# Design review: a minibinder for a Prevotellaceae ECF sigma factor

Target, an ECF-family RNA polymerase sigma-70 factor from Prevotellaceae (possibly a single domain): MINHQFITNYYITHRDELLTYVSTRLGGRAEAEDVVQNVFLRLLTSTKLITETTLPALAYTTARHMICDFYRRRIYANDYEHYIREVCSEELSADSVYSIREITEQLERGLARLPENCREVYRLHIYDGMKVSEISDFLGENYKSVEYRLGTARKAMRQYLRAI

Starting binder, 87 residues: GPKSEEDIVNIRHRVSVGGEEDLEGASEAQKKKYKEKTEKYDEKKEEARELLKNKASYKERREFFKRLWELTKEMNDLLEEIEKALN

Computed backbone of the complex, before any changes:
């Protein structure tokens, strides 16, 4: 599967939005541009299946990892943990940053347990907020089949997430 | 994209709750209770959208989204009760 076209389109469409997000967290535009470029390079070179529905969450999760890695790689005497806490705590102080990473990691682990035909329907609903009718039209598939697959996937995922 | 606090809350909600197919076989009392919680959640969500338009403070937004999460947990707990009763 070639991921280049929709990843490239996402970059073109959303680059400035992602750049603003990263800029506010790094305190420098040049460093932020490097991070944004490396996010898209990593997505473009990934051998994993990336869908249009999972791409935005993956881009921001990747960006957050690179922001944290950026500060880890800097040579700051004995203040590495303080520097990360000071800069990243504004970005990690709310559930917004931590929750995105946690949610994405937990969801993708649980999704690996689902049948393939259920995973795509579930991702479209969870990440893109699509209703059954919208998923049915998008995939060109029968409404009742999509409804059944989504219901099955939601139940299995709720059970998975409750157990961990 | 889905990078706002509202987007995170919405994802957590959609992961935790069910659709009409999850309520098949539930008692009419359970269905009514679930519907009432859904309506309360939707009302609170619309209030949150108004807060965002009015640029509510970080603290105000955090408290409001915390309440949405609590409602989500209540709905999830009710679904778990329903599922156990059906099994």
């Amino acid at each position: 599967m070639i991921n280049h076209q929709f990843i490239t389109n996402y970059y073109i469409t959303h680059r400035d939005e992602l750049l603003t997000y990263v800029s506010t967290r790094l305190g420098g535009r040049a460093e932020a541009e490097d991070v944004v470029q490396n996010v898209f390079l990593r997505l473009l070179t990934s051998t994993k299946l990336i869908t249009e529905t999972t791409l935005p969450a993956l881009a921001y999760t990747t960006a957050r990892h690179m922001i944290c890695d950026f500060y880890r790689r800097r040579i700051y005497a004995n203040d590495y943990e303080h520097y990360i806490r000071e800069v990243c705590s504004e970005e990690l102080s709310a559930d917004s940053v931590y929750s995105i990473r946690e949610i994405t990691e937990q969801l993708e682990r649980g999704l690996a347990r689902l049948p393939e035909n259920c995973r795509e329907v579930y991702r479209l609903h969870i990440y893109d907020g699509m209703k059954v009718s919208e998923i049915s039209d998008f995939l060109g598939e029968n409404y009742k089949s999509v409804e059944y697959r989504l219901g099955t996937a939601r139940k299995a995922m709720r059970q998975y997430l409750r157990a961990i | 994209g889905p990078k706002s606090e509202e987007d995170i809350v919405n994802i957590r909600h959609r992961v935790s709750v069910g659709g009409e197919e999850d309520l098949e076989g539930a008692s009419e009392a359970q269905k009514k209770k679930y519907k009432e919680k859904t309506e309360k959640y939707d009302e609170k969500k619309e209030e949150a959208r108004e807060l965002l338009k009015n640029k509510a403070s970080y603290k105000e937004r955090r408290e409001f989204f915390k309440r949405l999460w609590e409602l989500t947990k209540e709905m999830n707990d009710l679904l778990e009760e329903i599922e156990k009763a059906l099994n």

The binder began with its helix 1 lying across the target's I100, I103, L107 and I126 and reaching toward H125 and G129. Helix 3 and the loop after helix 1 faced a basic stretch of the target formed by R154, K155, R158 and R162. All structures here were computed, so every effect on binding is a prediction rather than a measurement.

## Helix 1 and the N-terminal loop

The first design changed R to L at position 12 in helix 1, where the arginine had hydrogen-bonded to target S99 and rested against I103. The modelled interface improved, and this became the working design. Leucine kept the I103 contact, while a shift in pose brought binder W69 onto target I103 and Q106 and cost binder V17 its backbone hydrogen bonds. A nonpolar side chain probably suited this greasy surface better than a charged one.

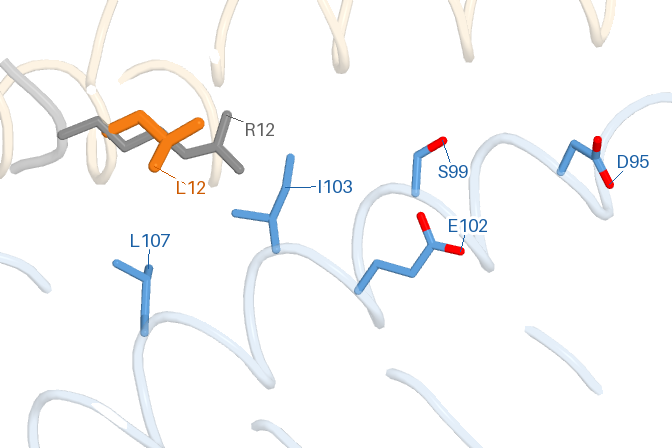
R to L at position 12 near target S99, I103 and L107, with the old side chain gray, the new one orange and target residues blue. These views use one predicted model apiece and draw its polar contacts as dashes; a bond that most other predictions lack is treated as absent in the text.

Next came R to V at position 14. This arginine had lain along target H125, I126 and G129 and hydrogen-bonded to the I126 backbone. The design was predicted to bind far worse. The binder took a different pose, with valine only grazing target Y21 and R25. Lacking arginine's reach and side-chain donors, valine apparently could not hold helix 1 in place.

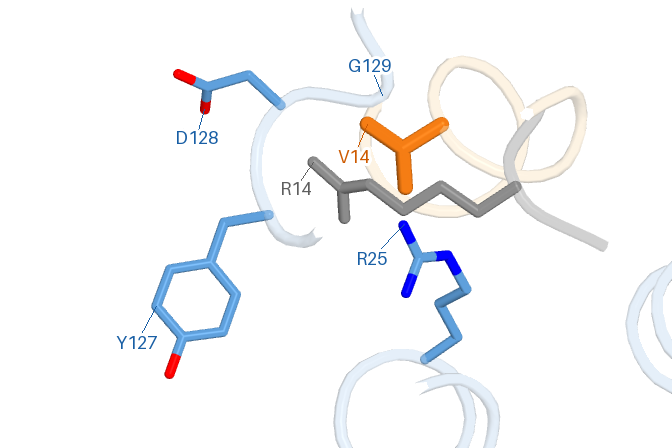
R to V at position 14, with the old binder laid onto the new pose near target R25, Y127 and G129.

In the N-terminal loop, K to Y at position 3 replaced a lysine with no consistent target contact. The change was predicted to be beneficial and was carried forward. Tyrosine settled against target C68 and Y127, and binder D7 formed a salt bridge with target R25. The ring may have helped by covering nonpolar surface that lysine had left unused.

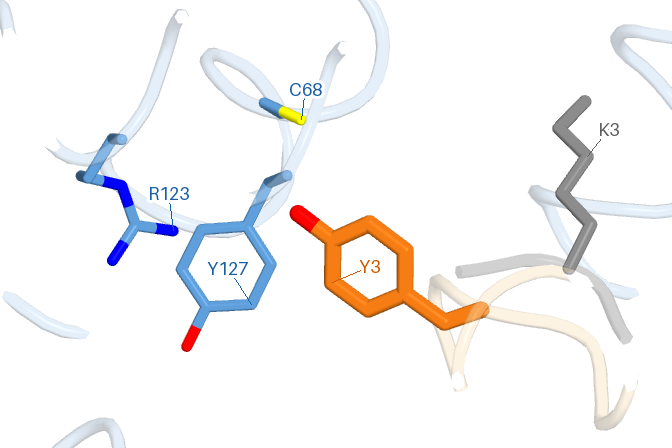
K to Y at position 3, with the old binder overlaid on the new pose beside target C68 and Y127.

One design combined Y to L at position 3, S to V at position 16 and Y to N at position 58. Binder Y3 had contacted target C68 and Y127, S16 had no regular partner, and Y58 in helix 3 had only brushed target S99. The modelled interface improved, making this the working design. Binder L3 met target I75, the V16 backbone hydrogen-bonded to R158, and N58 lay against E86. Binder I8 and L12 also reached target I103 and L107, respectively. Closer nonpolar packing may have contributed, but no single change could be credited.

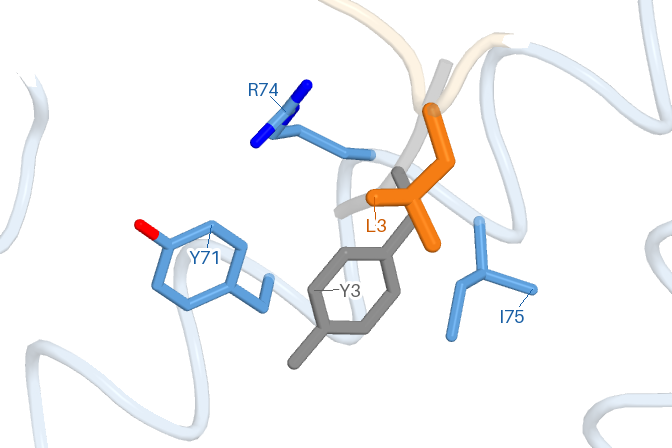
Y to L at position 3 near target Y71, R74 and I75, with the old binder superposed on the new pose.

## The central faces of helices 1 and 3

N to L at position 76 altered a helix 3 residue that had touched target R158 and hydrogen-bonded to its backbone. The change was predicted to be neutral and was not kept. In a shifted pose, leucine lay against target R158, L161 and R162, while binder L12 and V15 left target L107. The added packing may have offset those losses and the missing hydrogen bond.

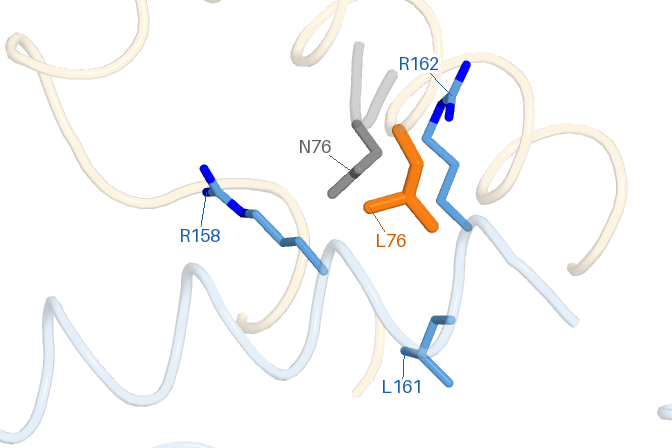
N to L at position 76 beside target R158, L161 and R162.

Another design joined L to T at position 12, K to N at position 59 and W to Y at position 69. Binder L12 had covered target I103 and L107, K59 had no stable contact, and W69 had spanned target Y98, I103, Q106 and L161. Predicted binding was far worse. No reliable pose emerged, so new contacts could not be assigned. Shrinking two side chains over the nonpolar patch was a plausible cause, though their effects could not be separated.

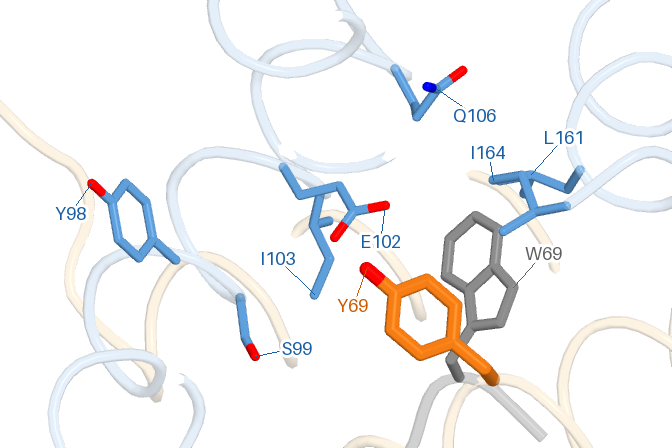
W to Y at position 69 among target Y98, I103, Q106 and L161.

R to W at position 14 revisited the arginine that now hydrogen-bonded to the backbones of both target H125 and I126. The modelled interface deteriorated. Tryptophan found extensive contact with target Y122, I126, L150, A153 and R154, but the pose shifted and binder I8 left target I100 and I103. Taken with the valine result, this suggested that arginine's backbone hydrogen bonds positioned the helix in a way neither nonpolar replacement could.

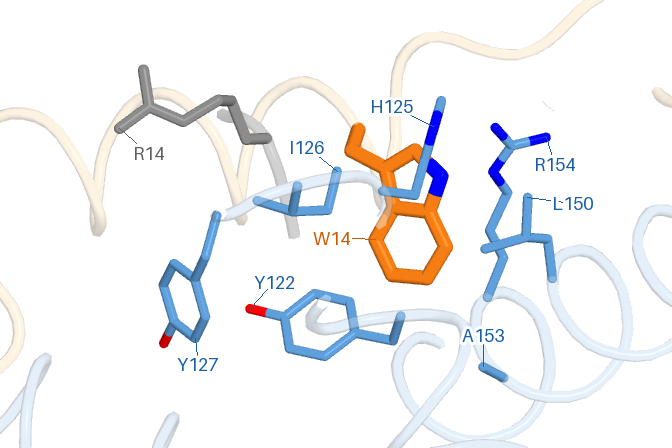
R to W at position 14 near target Y122, H125, I126 and R154.

V to T at position 15 replaced a valine that had sat on target L107 and I126, with a backbone hydrogen bond to Y122. This design was predicted to bind worse. Threonine hydrogen-bonded to target Y122 and touched M157, but no longer met L107 or I126, and the binder shifted. Because the two side chains are similar in size, the likely cause was placing a hydroxyl on a nonpolar surface.

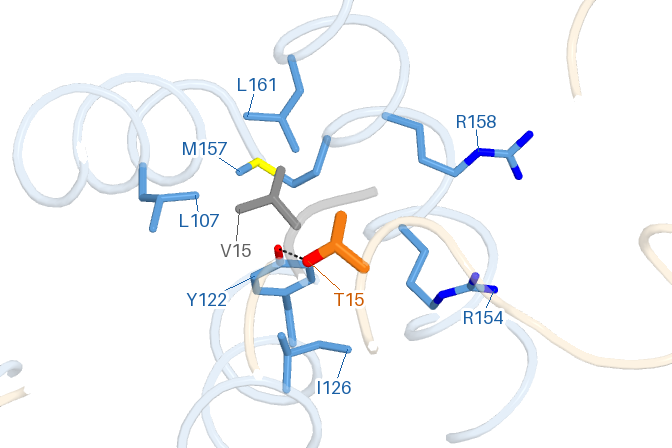
V to T at position 15 among target L107, Y122, I126 and M157.

## The N-terminal loop and the length of helix 3

P to A at position 2 changed a loop residue that had only skimmed target R74. The modelled interface was essentially unchanged, and proline stayed. Alanine made a similarly faint contact with target Y21. Binder L3 lost target I75 at no evident cost, suggesting that this contact contributed little.

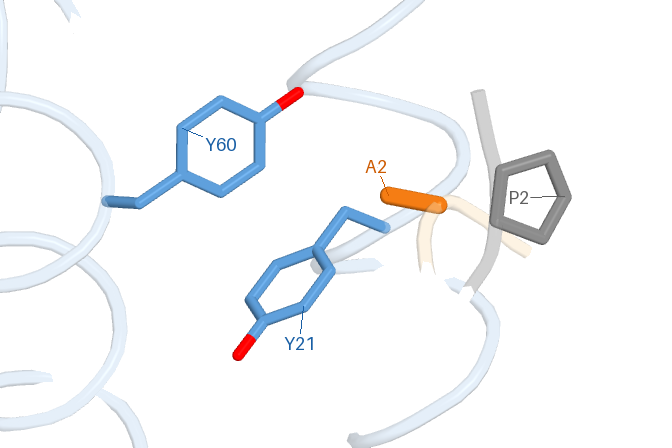
P to A at position 2, with the old binder laid over the new pose near target Y21 and Y60.

D to L at position 7 was tried with K to E at position 73 and N to S at position 76. Binder D7 had no persistent contact, while K73 and N76 had hydrogen-bonded to the backbones of target I164 and R158, respectively. Together the changes were predicted to be strongly deleterious. Binder L7 reached target Y71, but E73 had no steady partner and S76 hardly met R158 or R162. Losing both helix 3 hydrogen bonds may have mattered, although the neutral leucine variant suggested that the bond at position 76 was replaceable.

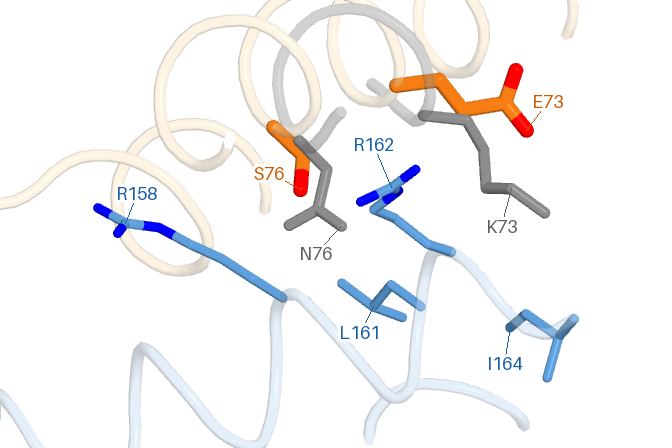
N to S at position 76 and K to E at position 73 near target R158, R162 and I164.

N to K at position 58 removed the asparagine that had lain against target E86. Predicted binding stayed about the same, and the change was set aside. Lysine formed no lasting contact despite being opposite in charge to that glutamate, so this position appeared peripheral.

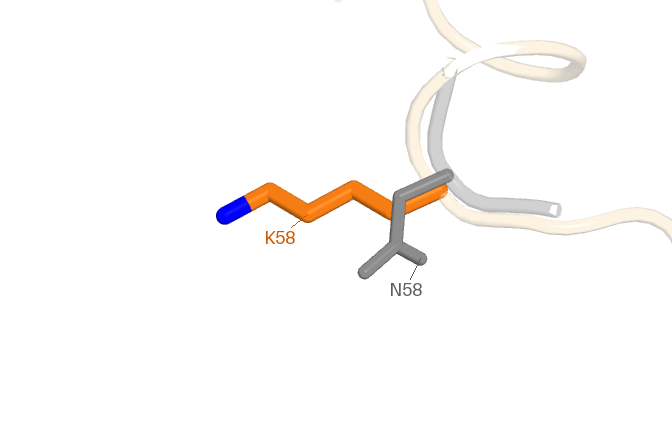
N to K at position 58, with the old binder overlaid on the new pose and no target residue close enough to draw.

Farther along helix 3, E to Y at position 83 replaced a glutamate that had formed a salt bridge with target K155. The change was predicted to be deleterious. Tyrosine scarcely reached K155, and the backbone hydrogen bonds of binder V15 and V16 also disappeared. An acidic side chain probably complemented this basic surface better than a neutral ring.

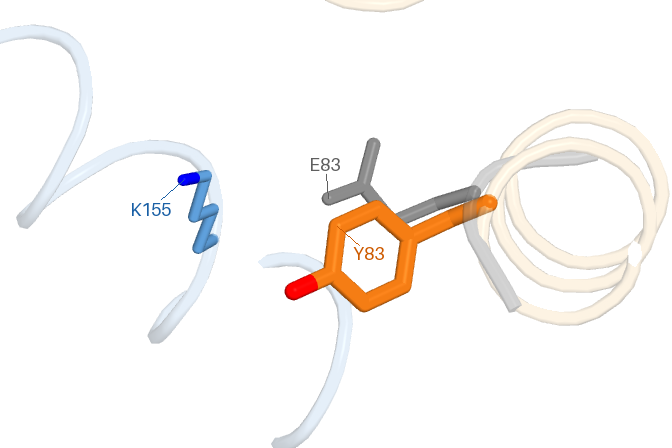
E to Y at position 83 beside target K155.

S to F at position 4 enlarged a loop residue that had made only glancing contact with target I100. The modelled interface neither improved nor deteriorated appreciably, so serine was retained. Phenylalanine touched I100 just as lightly, and its extra bulk seemingly found little to pack against.

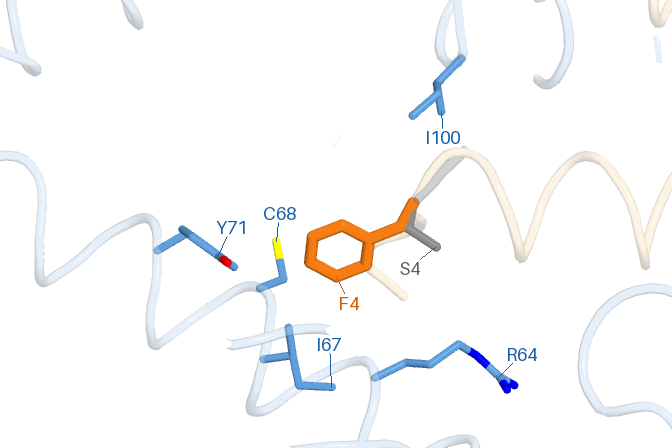
S to F at position 4, with the old binder superposed on the new pose near target C68, Y71 and I100.

## Around the target's R158, Y98 and L107

A further design made V to W at position 16, G to Y at position 18 and K to L at position 66. The binder's V16 backbone had hydrogen-bonded to target R158, G18 had grazed R154 and R158, and K66 had rested on Y98. The modelled interface deteriorated sharply. Binder W16 and Y18 both pressed against target R158, and L66 lost Y98. The pose shifted, separating binder V15 from target L107 and breaking the salt bridge from binder D22 to R158. Crowding by the two rings was one possible explanation, though no change was isolated.

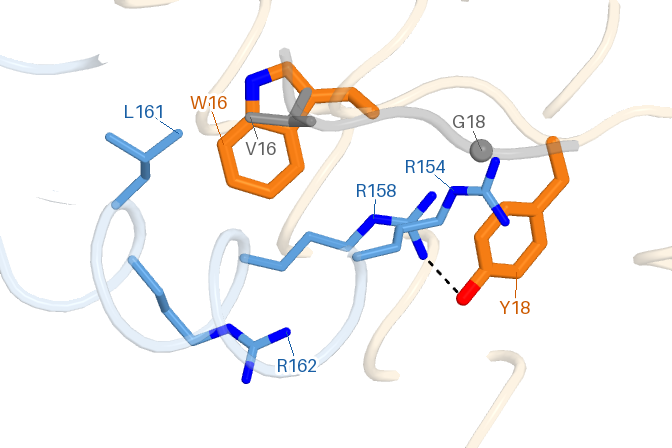
V to W at position 16 and G to Y at position 18 near target R154, R158 and L161.

On its own, K to F at position 66 replaced the lysine lying against target Y98. It was predicted to be neutral and was not adopted. Phenylalanine preserved the contact, which suggested that lysine's charge was unnecessary there.

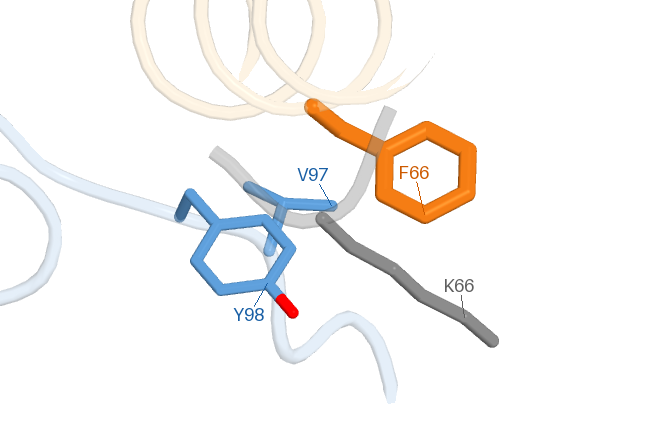
K to F at position 66 beside target V97 and Y98.

R to D at position 62 reversed the charge of a helix 3 residue at the very edge of target Y98. Predicted binding changed little, and arginine remained. Aspartate was equally marginal to Y98, probably leaving its charge little to act on.

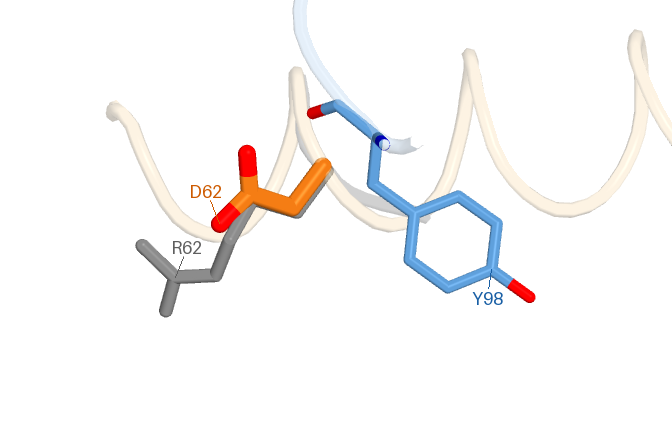
R to D at position 62 near target Y98, with the old binder laid onto the new pose.

K to R at position 66 again varied the lysine on target Y98. The modelled interface held level, leaving the working design as it was. Arginine also leaned on Y98, so the position seemed to accept several side chains large enough to reach that ring.

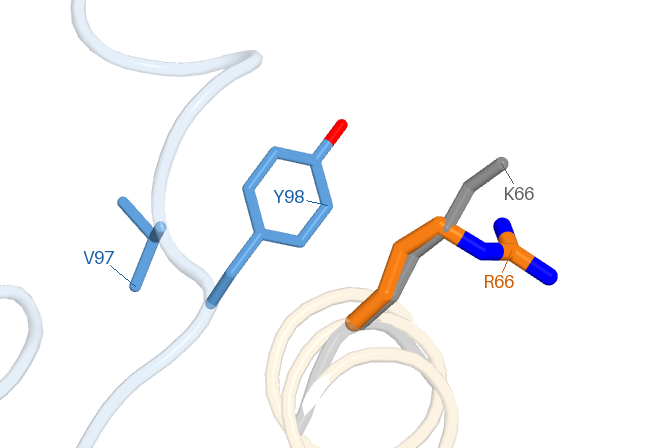
K to R at position 66, with the old binder overlaid on the new pose beside target V97 and Y98.

L to N at position 3 was combined with V to I at position 15 and D to H at position 77. Binder L3 had touched target I75, V15 had sat on L107 and I126, and D77 had formed a salt bridge with R162. The design was predicted to bind much worse. Binder N3 made only faint contacts and H77 no consistent ones, while I15 kept target L107 and I126 and also packed against Y122 and M157. Binder L12 lost target L107, and E83 lost K155. Weaker charge pairing or crowding by isoleucine could have contributed, but the cause remained unresolved.

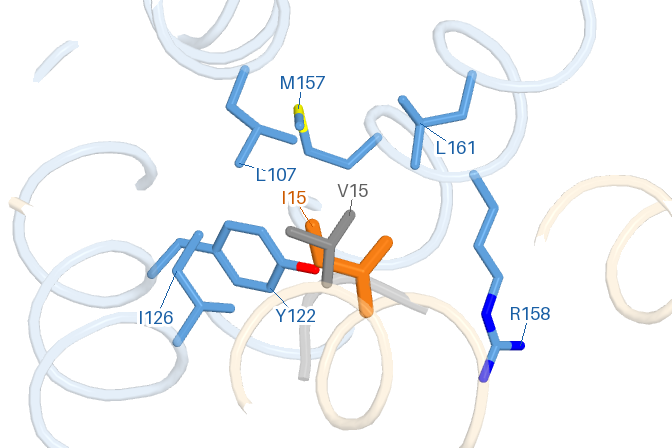
V to I at position 15 among target L107, Y122, I126 and M157.

## The whole complex

The best design overall was the working design carrying K to L at position 3, R to L at position 12, S to V at position 16 and Y to N at position 58. It was predicted to bind far better than the starting binder, and its interface was modelled with confidence.

Final sequence: GPLSEEDIVNILHRVVVGGEEDLEGASEAQKKKYKEKTEKYDEKKEEARELLKNKASNKERREFFKRLWELTKEMNDLLEEIEKALN

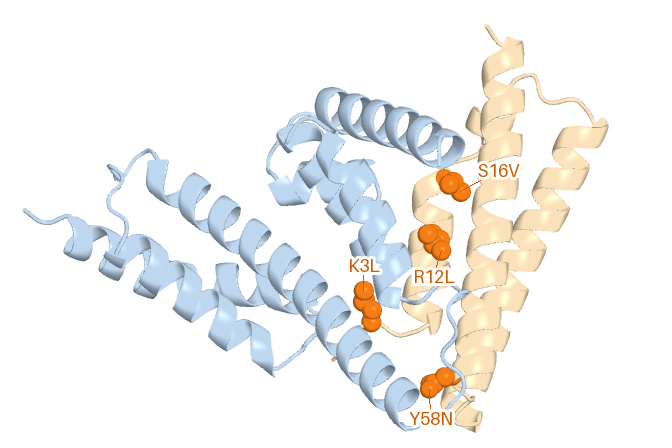
The final complex, with the target pale blue, the binder pale orange and side chains that differ from the start shown as orange spheres.

## What this target wants

The predictions favored nonpolar cover over the target's I100, I103, L107 and I126. Binder I8, I11, L12 and V15 supplied it from helix 1, joined by F65 and W69 from helix 3. Leucine was preferred to arginine at position 12, and valine to threonine at position 15. Beside this patch, the models favored arginine at position 14, hydrogen-bonding to the target backbone at H125 and I126.

The target's basic stretch was paired with acids: binder D22 with R158, D77 with R162 and E83 with K155, though only E83 was tested alone. Binder positions 2, 4, 58, 62, 66 and 76 tolerated the single changes tried. At position 3, tyrosine was favored over lysine, while the final leucine's own contribution remained uncertain.

The predictions argued against replacing binder R14 with a nonpolar residue, putting a polar group at position 15 or giving up the acid at position 83. Combined changes also suggested caution about shrinking binder L12 and W69, stripping helix 3 of its polar contacts or adding large rings beside target R158. New contacts often came without a predicted gain, especially when they moved helix 1 off its nonpolar patch.